The binder covers a patch of short strands and loops on a bacterial DapH/DapD/GlmU-related protein. This surface offers exposed backbone for hydrogen bonding, a polar stretch of threonine, asparagine and serine, and hydrophobic side chains on either side. Every structure and change in binding described here is a computational prediction, not an observation.

Target sequence: MLGQIDFGAKAGVPRIGDNVFLGTNSIVVGKIQIGNDVLIAPGAYVNFDVPDHSIVIGNPGKIIAKQNATRGYIASPVED

Starting binder sequence: SALRHIVMPFQSPGGPIYTAFAYSSERELRRQIRATIRQMRSILRNNPNVSPDDRDVLRDAIRQLERML

A model of the two together, with the target as the first chain:
């Protein structure tokens, strides 16, 4: 879905990495980069870059480093 | 019924904005949209770190969300 954003931004679509979960009522705004394995908690406000393996909580958002941050929030694809 | 989770991207000249909704009914979806609108308005009113471009993005997102109600 995110790969079809074309309002003048061409290469900006992969600014959201793999395994990113946005909690309900979260707000992510601006030309920012969010890495892989990131959980944006419900209600969090994010207007900053987020590194891989993170949870963001709160408004304003606070980054907490966490391996496997999105475990249990993102349905696994079919893999062997 | 099953809980659904959707990501809603909004694109504007000031940059992208994303939000998400978790809901199990149309009534609950509307409730979550209203809650997100309230949060966006609170950010506009109370957060001093919002740039002018991000303010425009938030205002446009509010308008689009209101059309969904």
């Amino acid at each position: 879905m995110l790969g079809q954003i074309d309002f003048g931004a061409k290469a900006g679509v992969p600014r959201i990495g793999d395994n990113v979960f946005l909690g309900t009522n979260s707000i992510v705004v601006g030309k920012i980069q969010i890495g892989n394995d990131v959980l944006i908690a419900p209600g969090a406000y994010v207007n900053f870059d987020v590194p891989d393996h993170s949870i963001v909580i709160g408004n304003p958002g606070k980054i907490i480093a966490k391996q496997n941050a999105t475990r249990g929030y993102i349905a696994s694809p079919v893999e062997d | 019924s099953a809980l659904r989770h959707i990501v809603m991207p909004f694109q504007s000249p000031g940059g992208p904005i994303y939000t998400a909704f978790a809901y199990s009914s149309e009534r609950e979806l509307r409730r979550q949209i209203r809650a997100t609108i309230r949060q966006m308005r609170s950010i506009l009113r109370n957060n001093p770190n919002v740039s002018p471009d991000d303010r425009d993005v938030l205002r446009d997102a509010i308008r689009q969300l209101e059309r969904m109600l």

The binder is a 69-residue miniprotein. Its second strand lies along the target, with Tyr18 and Ala20 making backbone hydrogen bonds to target Val28 and Asn25, respectively. Its first strand reaches target Phe21 and Leu22, its first helix runs past target Asn25, Ile27 and Tyr45, and its second helix meets target Val29. Each candidate is made from the current lead, the best design so far.

## Candidate 1: Ala22→Glu

Against the starting design, Ala22→Glu likely wins on predicted binding, by a wide margin. In the binder's second strand, Ala22 hydrogen-bonds to target Thr24 through its backbone. Glutamate keeps that bond and also rests against the threonine. The gain may therefore come from a longer side chain covering more surface, since no partner for its charge is evident. This candidate becomes the current lead.

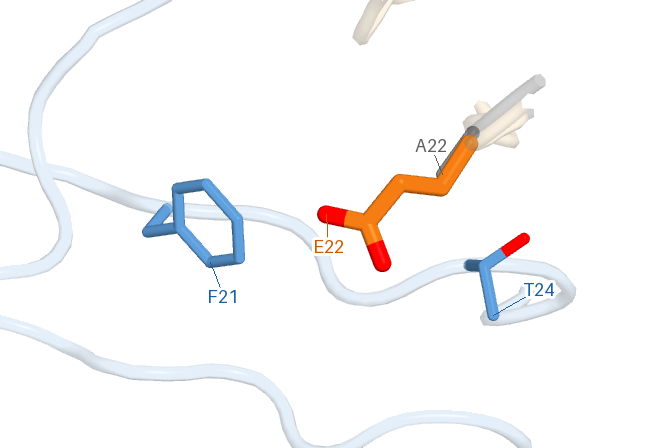
Ala22→Glu beside target Phe21 and Thr24, with the old side chain in gray, the new one in orange and target residues in blue. The close-ups each come from a single predicted structure, whose polar contacts are dashed; the text follows the consensus of the predictions, so the two can differ.

## Candidate 2: Thr19→Gln

Thr19→Gln greatly hurts computed binding. Thr19, in the second strand, hydrogen-bonds to the backbone of target Ser26. With glutamine the binder cannot be placed reliably, so its new contacts are unknown. Threonine favors strands and holds its hydroxyl close to the main chain, and glutamine is plausibly too long to make the same bond. Thr19 stays.

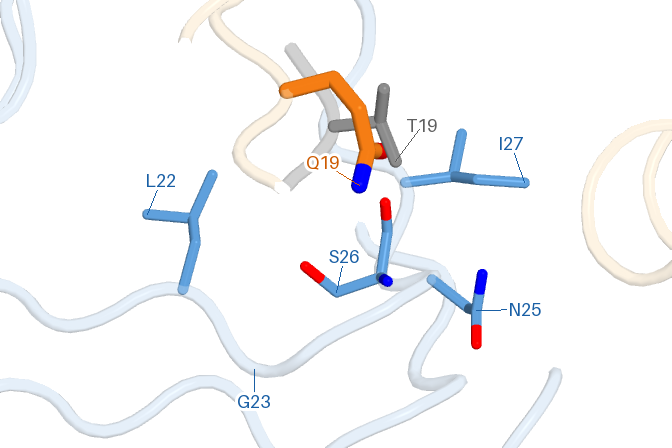
Thr19→Gln, with the variant laid onto the earlier pose, near target Asn25, Ser26 and Ile27.

## Candidate 3: Gly14→Ser and Gln39→Leu

The variant with Gly14→Ser and Gln39→Leu is a keeper, predicted to bind better. In a binder loop, Gly14 grazes target Lys31, while serine finds no lasting contact. In the first helix, Gln39 lies against target Ile27 and Gly43 and hydrogen-bonds to the Gly43 backbone. Leucine gives up that bond and only brushes these residues, along with target Asn25 and Asn59. The contacts do not explain the gain, and neither mutation can be credited alone. Both enter the current lead.

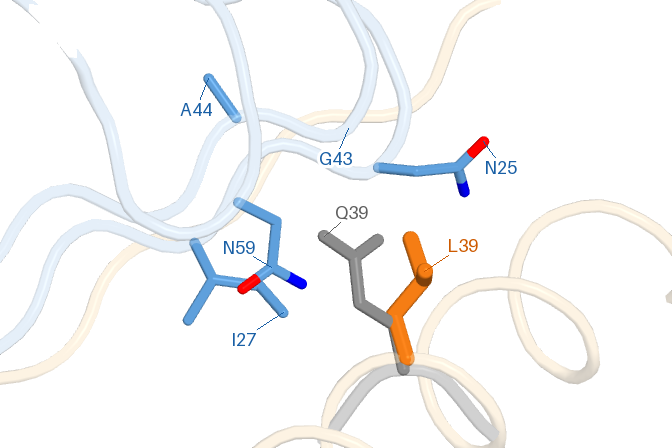
Gln39→Leu among target Asn25, Ile27, Gly43, Ala44 and Asn59.

## Candidate 4: Ala20→Gly

Against the current lead, Ala20→Gly is expected to lose heavily on binding. Ala20, in the second strand, pairs with the backbone of target Asn25 and sets its methyl group against target Leu22. Glycine keeps the pairing but loses the Leu22 contact, and binder Ile43 also leaves target Asn59. Removing the methyl probably costs hydrophobic packing and makes the strand more flexible. Alanine is retained.

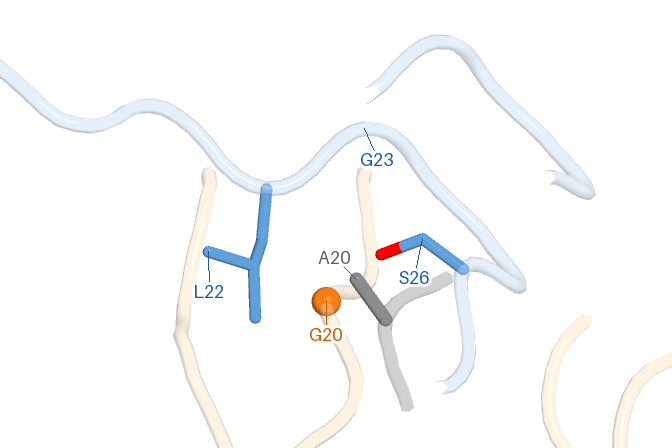
Ala20→Gly next to target Leu22, Gly23 and Ser26.

## Candidate 5: Ala20→Val

Ala20→Val sharply lowers modelled binding. Valine keeps alanine's contacts, reaches target Gly23 and Thr24, and adds backbone pairing with target Ser26. Elsewhere, however, binder Tyr18 loses target Ile16 and binder Val57 loses target Val29. The branched side chain seems to fit only by disturbing the rest of the interface, so more local contact need not mean a better design. The current lead stands.

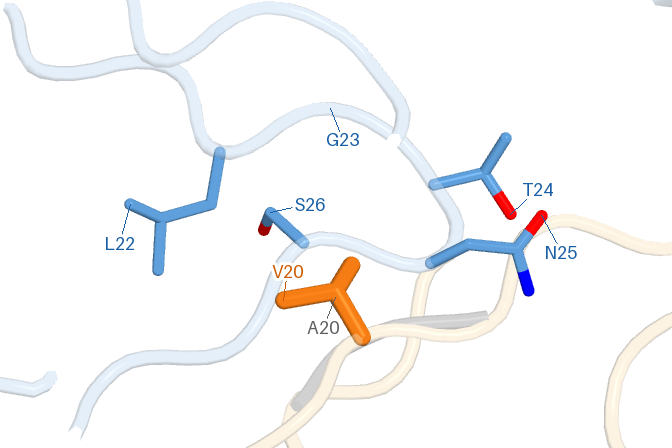
Ala20→Val, with the old binder laid onto the new pose, along target Leu22 through Ser26.

## Candidate 6: Pro16→Val

The Pro16→Val variant is one to keep, with better predicted binding. In the second strand, Pro16 contacts target Pro14, Gly30 and Lys31 and pairs with the Gly30 backbone. Valine instead pairs with the backbone of target Gly12 and leans on target Val13, while binder Ile43 loses target Asn59. Unlike proline, valine has a backbone NH to donate and is well suited to strands, which may favor the new pairing. Val16 joins the current lead.

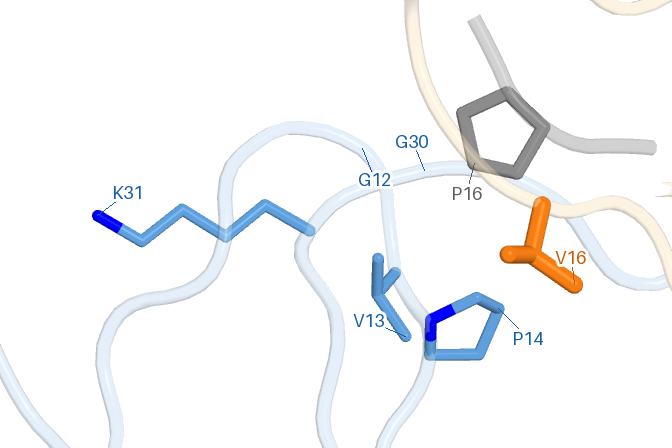
Pro16→Val with target Gly12, Val13, Pro14, Gly30 and Lys31.

## Candidate 7: Ser14→Ala and Ala20→Ile

Together, Ser14→Ala and Ala20→Ile fall far behind the current lead in predicted binding. Loop position 14 skims target Ala11 and Gly12 with either side chain. Ile20 keeps alanine's contacts and extends to target Gly23 and Thr24. Binder Leu39 gains target Ile27 and Gly43, but binder His5 loses target Phe21 and Leu22, and binder Gln32 loses its hydrogen bond to target Thr24. The resemblance to Ala20→Val suggests crowding at position 20, though the pair does not isolate it. Neither mutation is kept.

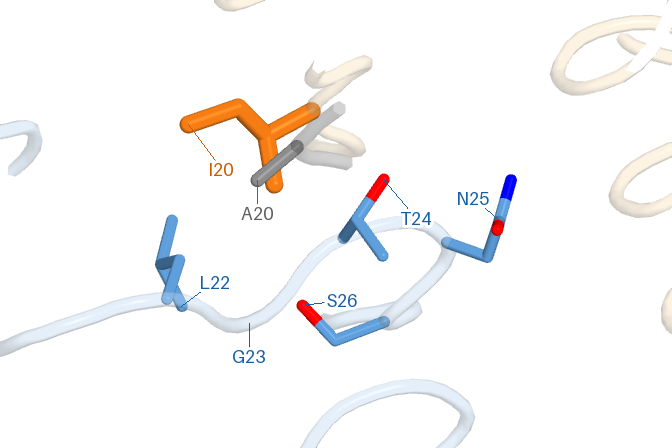
Ala20→Ile along target Leu22 through Ser26.

## Candidate 8: Val50→Thr

Val50→Thr neither helps nor hurts computed binding appreciably. Valine and threonine have similar shapes, and from this binder loop each makes only glancing contact with target Tyr45. A hydroxyl here apparently has little to do, and the current lead keeps valine.

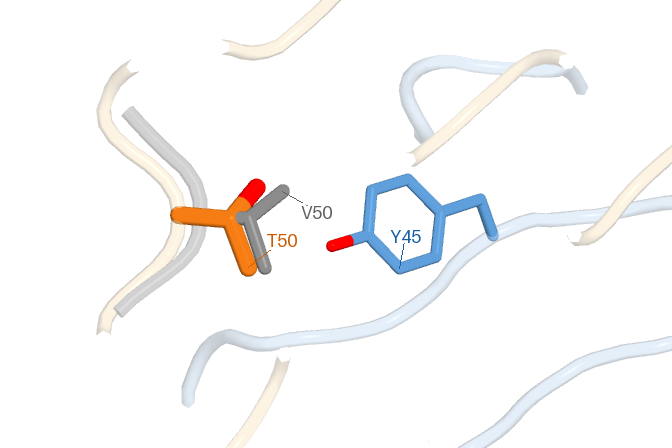
Val50→Thr near target Tyr45.

## Candidate 9: Ala35→Leu

The Ala35→Leu variant brings no clear gain or loss in predicted binding. Ala35, in the first helix, only just reaches target Asn25, and leucine does no more despite its size. Extra hydrophobic bulk presumably needs a surface to bury against. The mutation is not carried forward.

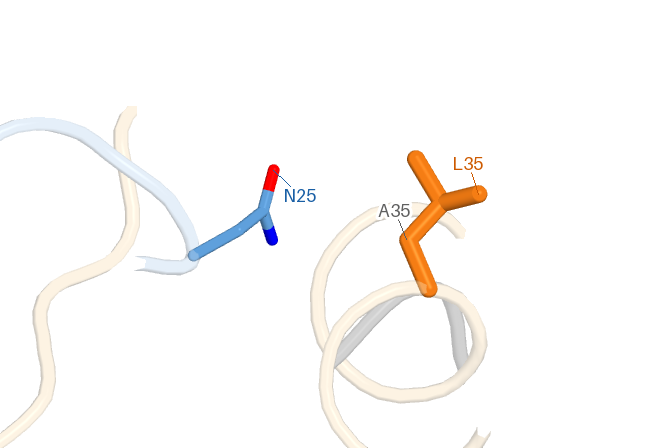
Ala35→Leu near target Asn25.

## Candidate 10: Thr36→Ala and Met40→Phe

Against the current lead, Thr36→Ala with Met40→Phe likely loses on modelled binding. Both sit in the first helix. Alanine lacks threonine's hydrogen bond to target Asn25, and binder Gln32 also loses a bond to that residue. Phe40 covers target Ile27 as methionine does, and binder Leu39 joins it there. The lost polar contacts are a plausible cause, but the two mutations cannot be separated here. Both are dropped.

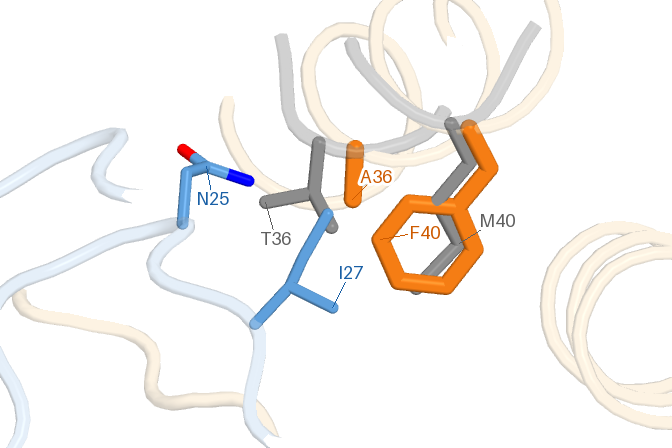
Thr36→Ala and Met40→Phe with target Asn25 and Ile27.

## Candidate 11: Val7→Phe and Ile43→Phe

Combining Val7→Phe and Ile43→Phe badly hurts predicted binding. In the first strand, Phe7 meets the same target residues as valine, Leu22 and Val78. In the first helix, Phe43 keeps target Tyr45 but loses isoleucine's contact with target Ile27. Binder Asp54 and Val57 also come away from target Val29. One or both rings may be too bulky to let the helices settle, and the current lead is unchanged.

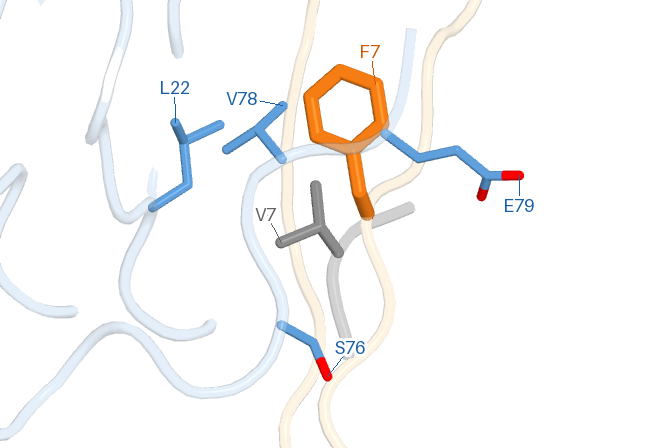
Val7→Phe beside target Leu22, Ser76, Val78 and Glu79.

## Candidate 12: Thr36→Arg

The Thr36→Arg variant is one to drop, as it is predicted to bind worse. Arginine preserves the hydrogen bond to target Asn25 and also lies against that residue, and binder Leu39 gains target Ile27. However, binder Gln32, a helical turn away, loses its hydrogen bonds to target Thr24 and Asn25. The long side chain appears to displace its neighbor, whereas compact threonine lets both engage the target.

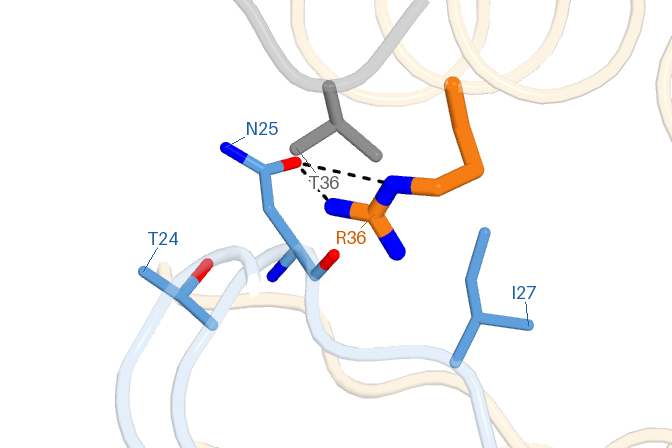
Thr36→Arg with target Thr24, Asn25 and Ile27.

## Candidate 13: Met40→Phe and Asp54→Trp

Met40→Phe with Asp54→Trp is expected to bind far worse than the current lead. Position 40 still contacts target Ile27. In the second helix, Asp54 rests on target Val29; tryptophan spreads further, over target Phe7, Ala9, Lys10, Ala11 and Gly30, and hydrogen-bonds to the Ala9 backbone. The pose shifts, bringing binder Ile43, Asn47 and Val50 onto target Phe7 while binder Gln32 and Thr36 lose their bonds to target Asn25. The new packing apparently cannot repay that loss. Neither mutation is kept.

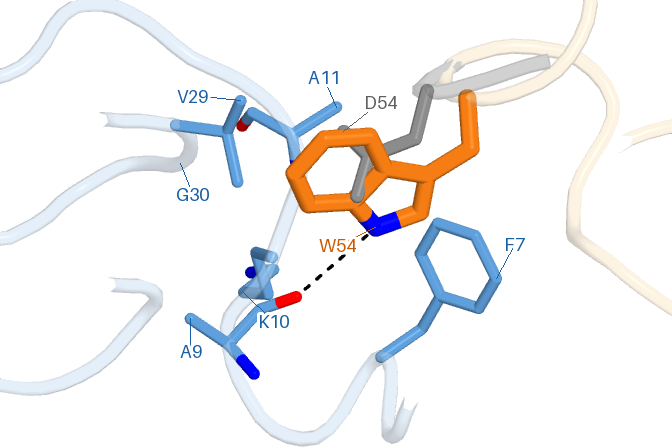
Asp54→Trp, with the old binder laid onto the new pose, among target Phe7, Ala9, Lys10, Ala11, Val29 and Gly30.

## Candidate 14: Phe21→Trp and Asp54→Pro

Pairing Phe21→Trp with Asp54→Pro weakens computed binding. Either aromatic at position 21, in the second strand, only grazes target Thr24 and Asn25. Pro54 trades the contact with target Val29 for a faint one with target Lys10. Binder Gln32 loses its backbone bond to target Asn25, although binder Leu39 gains target Ile27. Proline may distort the second helix, but its share is not isolated. The current lead stands.

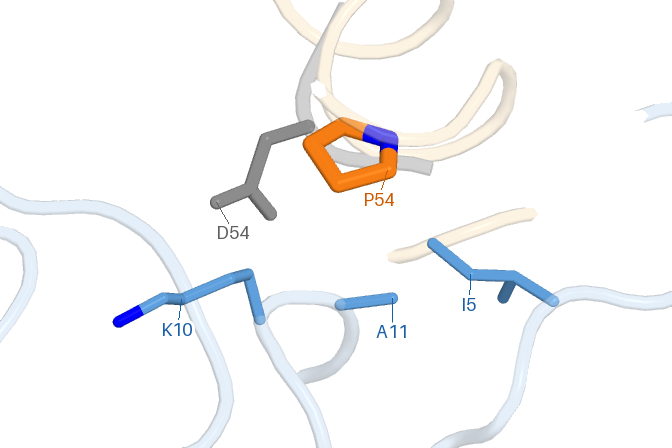
Asp54→Pro, with the old binder laid onto the new pose, near target Ile5, Lys10 and Ala11.

## Candidate 15: Ala20→Val and Asp54→Leu

The variant with Ala20→Val and Asp54→Leu is discarded, with far worse predicted binding. In the current lead, Ala20 engages target Leu22 and Asn25, and Asp54 meets target Val29. The variant has no reliable placement, so new contacts cannot be read. Valine at position 20 is very unfavorable alone and could account for the result, leaving the effect of Leu54 unknown.

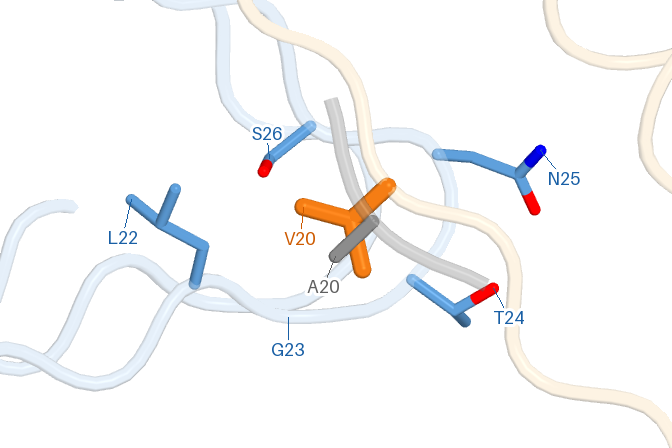
Ala20→Val with target Leu22 through Ser26.

## Candidate 16: Met40→Val

Against the current lead, Met40→Val likely ties on predicted binding. From the first helix, valine still reaches target Ile27. Binder Leu39 gains target Gly43 while binder Ile17 loses target Val29, changes that may offset each other. A smaller hydrophobic residue seems tolerated, but methionine stays.

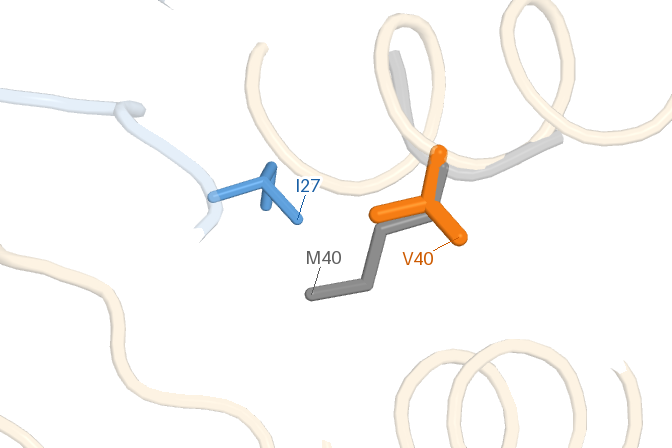
Met40→Val beside target Ile27.

## Candidate 17: Ser14→Tyr

Ser14→Tyr leaves modelled binding about where it is. Serine lightly brushes target Ala11 and Gly12, and tyrosine brushes only Gly12. This loop position seems too peripheral for the ring to find a partner, and serine is retained.

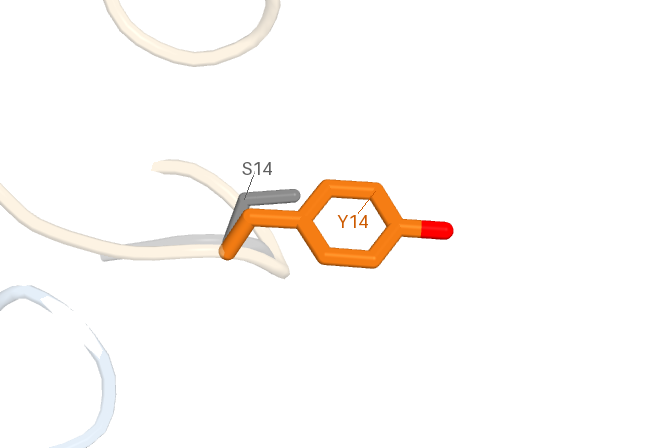
Ser14→Tyr, with no target residue close enough to be drawn.

## What the predictions favor

The best design overall is candidate 6, which carries Gly14→Ser, Pro16→Val, Ala22→Glu and Gln39→Leu. It is predicted to bind far better than the start, and its interface is modelled with confidence.

Final binder sequence: SALRHIVMPFQSPSGVIYTAFEYSSERELRRQIRATIRLMRSILRNNPNVSPDDRDVLRDAIRQLERML

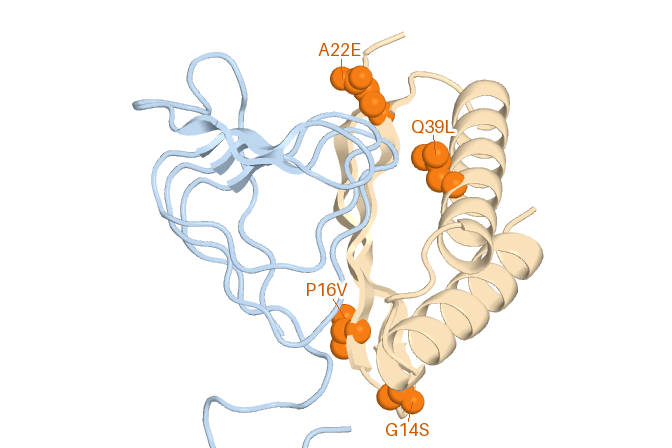
The whole final complex, with the target in pale blue, the binder in pale orange and side chains that differ from the start as orange spheres.

The predictions favor a binder whose second strand fits closely along the target backbone. Valine is preferred to proline at position 16, where it pairs with target Gly12, and Tyr18 pairs with target Val28. Position 19 suits a short hydrogen-bonding threonine beside target Ser26. Position 20 suits alanine against target Leu22, with both glycine and valine faring far worse. At position 22, the longer glutamate is strongly preferred to alanine beside target Thr24.

Around this strand, the favored design keeps the polar binder residues Gln32 and Thr36 bonded to target Asn25, and binder His5 against target Phe21 and Leu22. Moderately sized hydrophobic side chains at binder positions 7, 40 and 43 cover target Leu22, Val78, Ile27 and Tyr45, while binder Ile17, Asp54 and Val57 surround target Val29. The single mutations at peripheral positions 14, 35 and 50 make little difference. Above all, the predictions argue against bulk that gains local contact at the expense of the hydrogen bonds to target Thr24 and Asn25 or the packing around target Val29.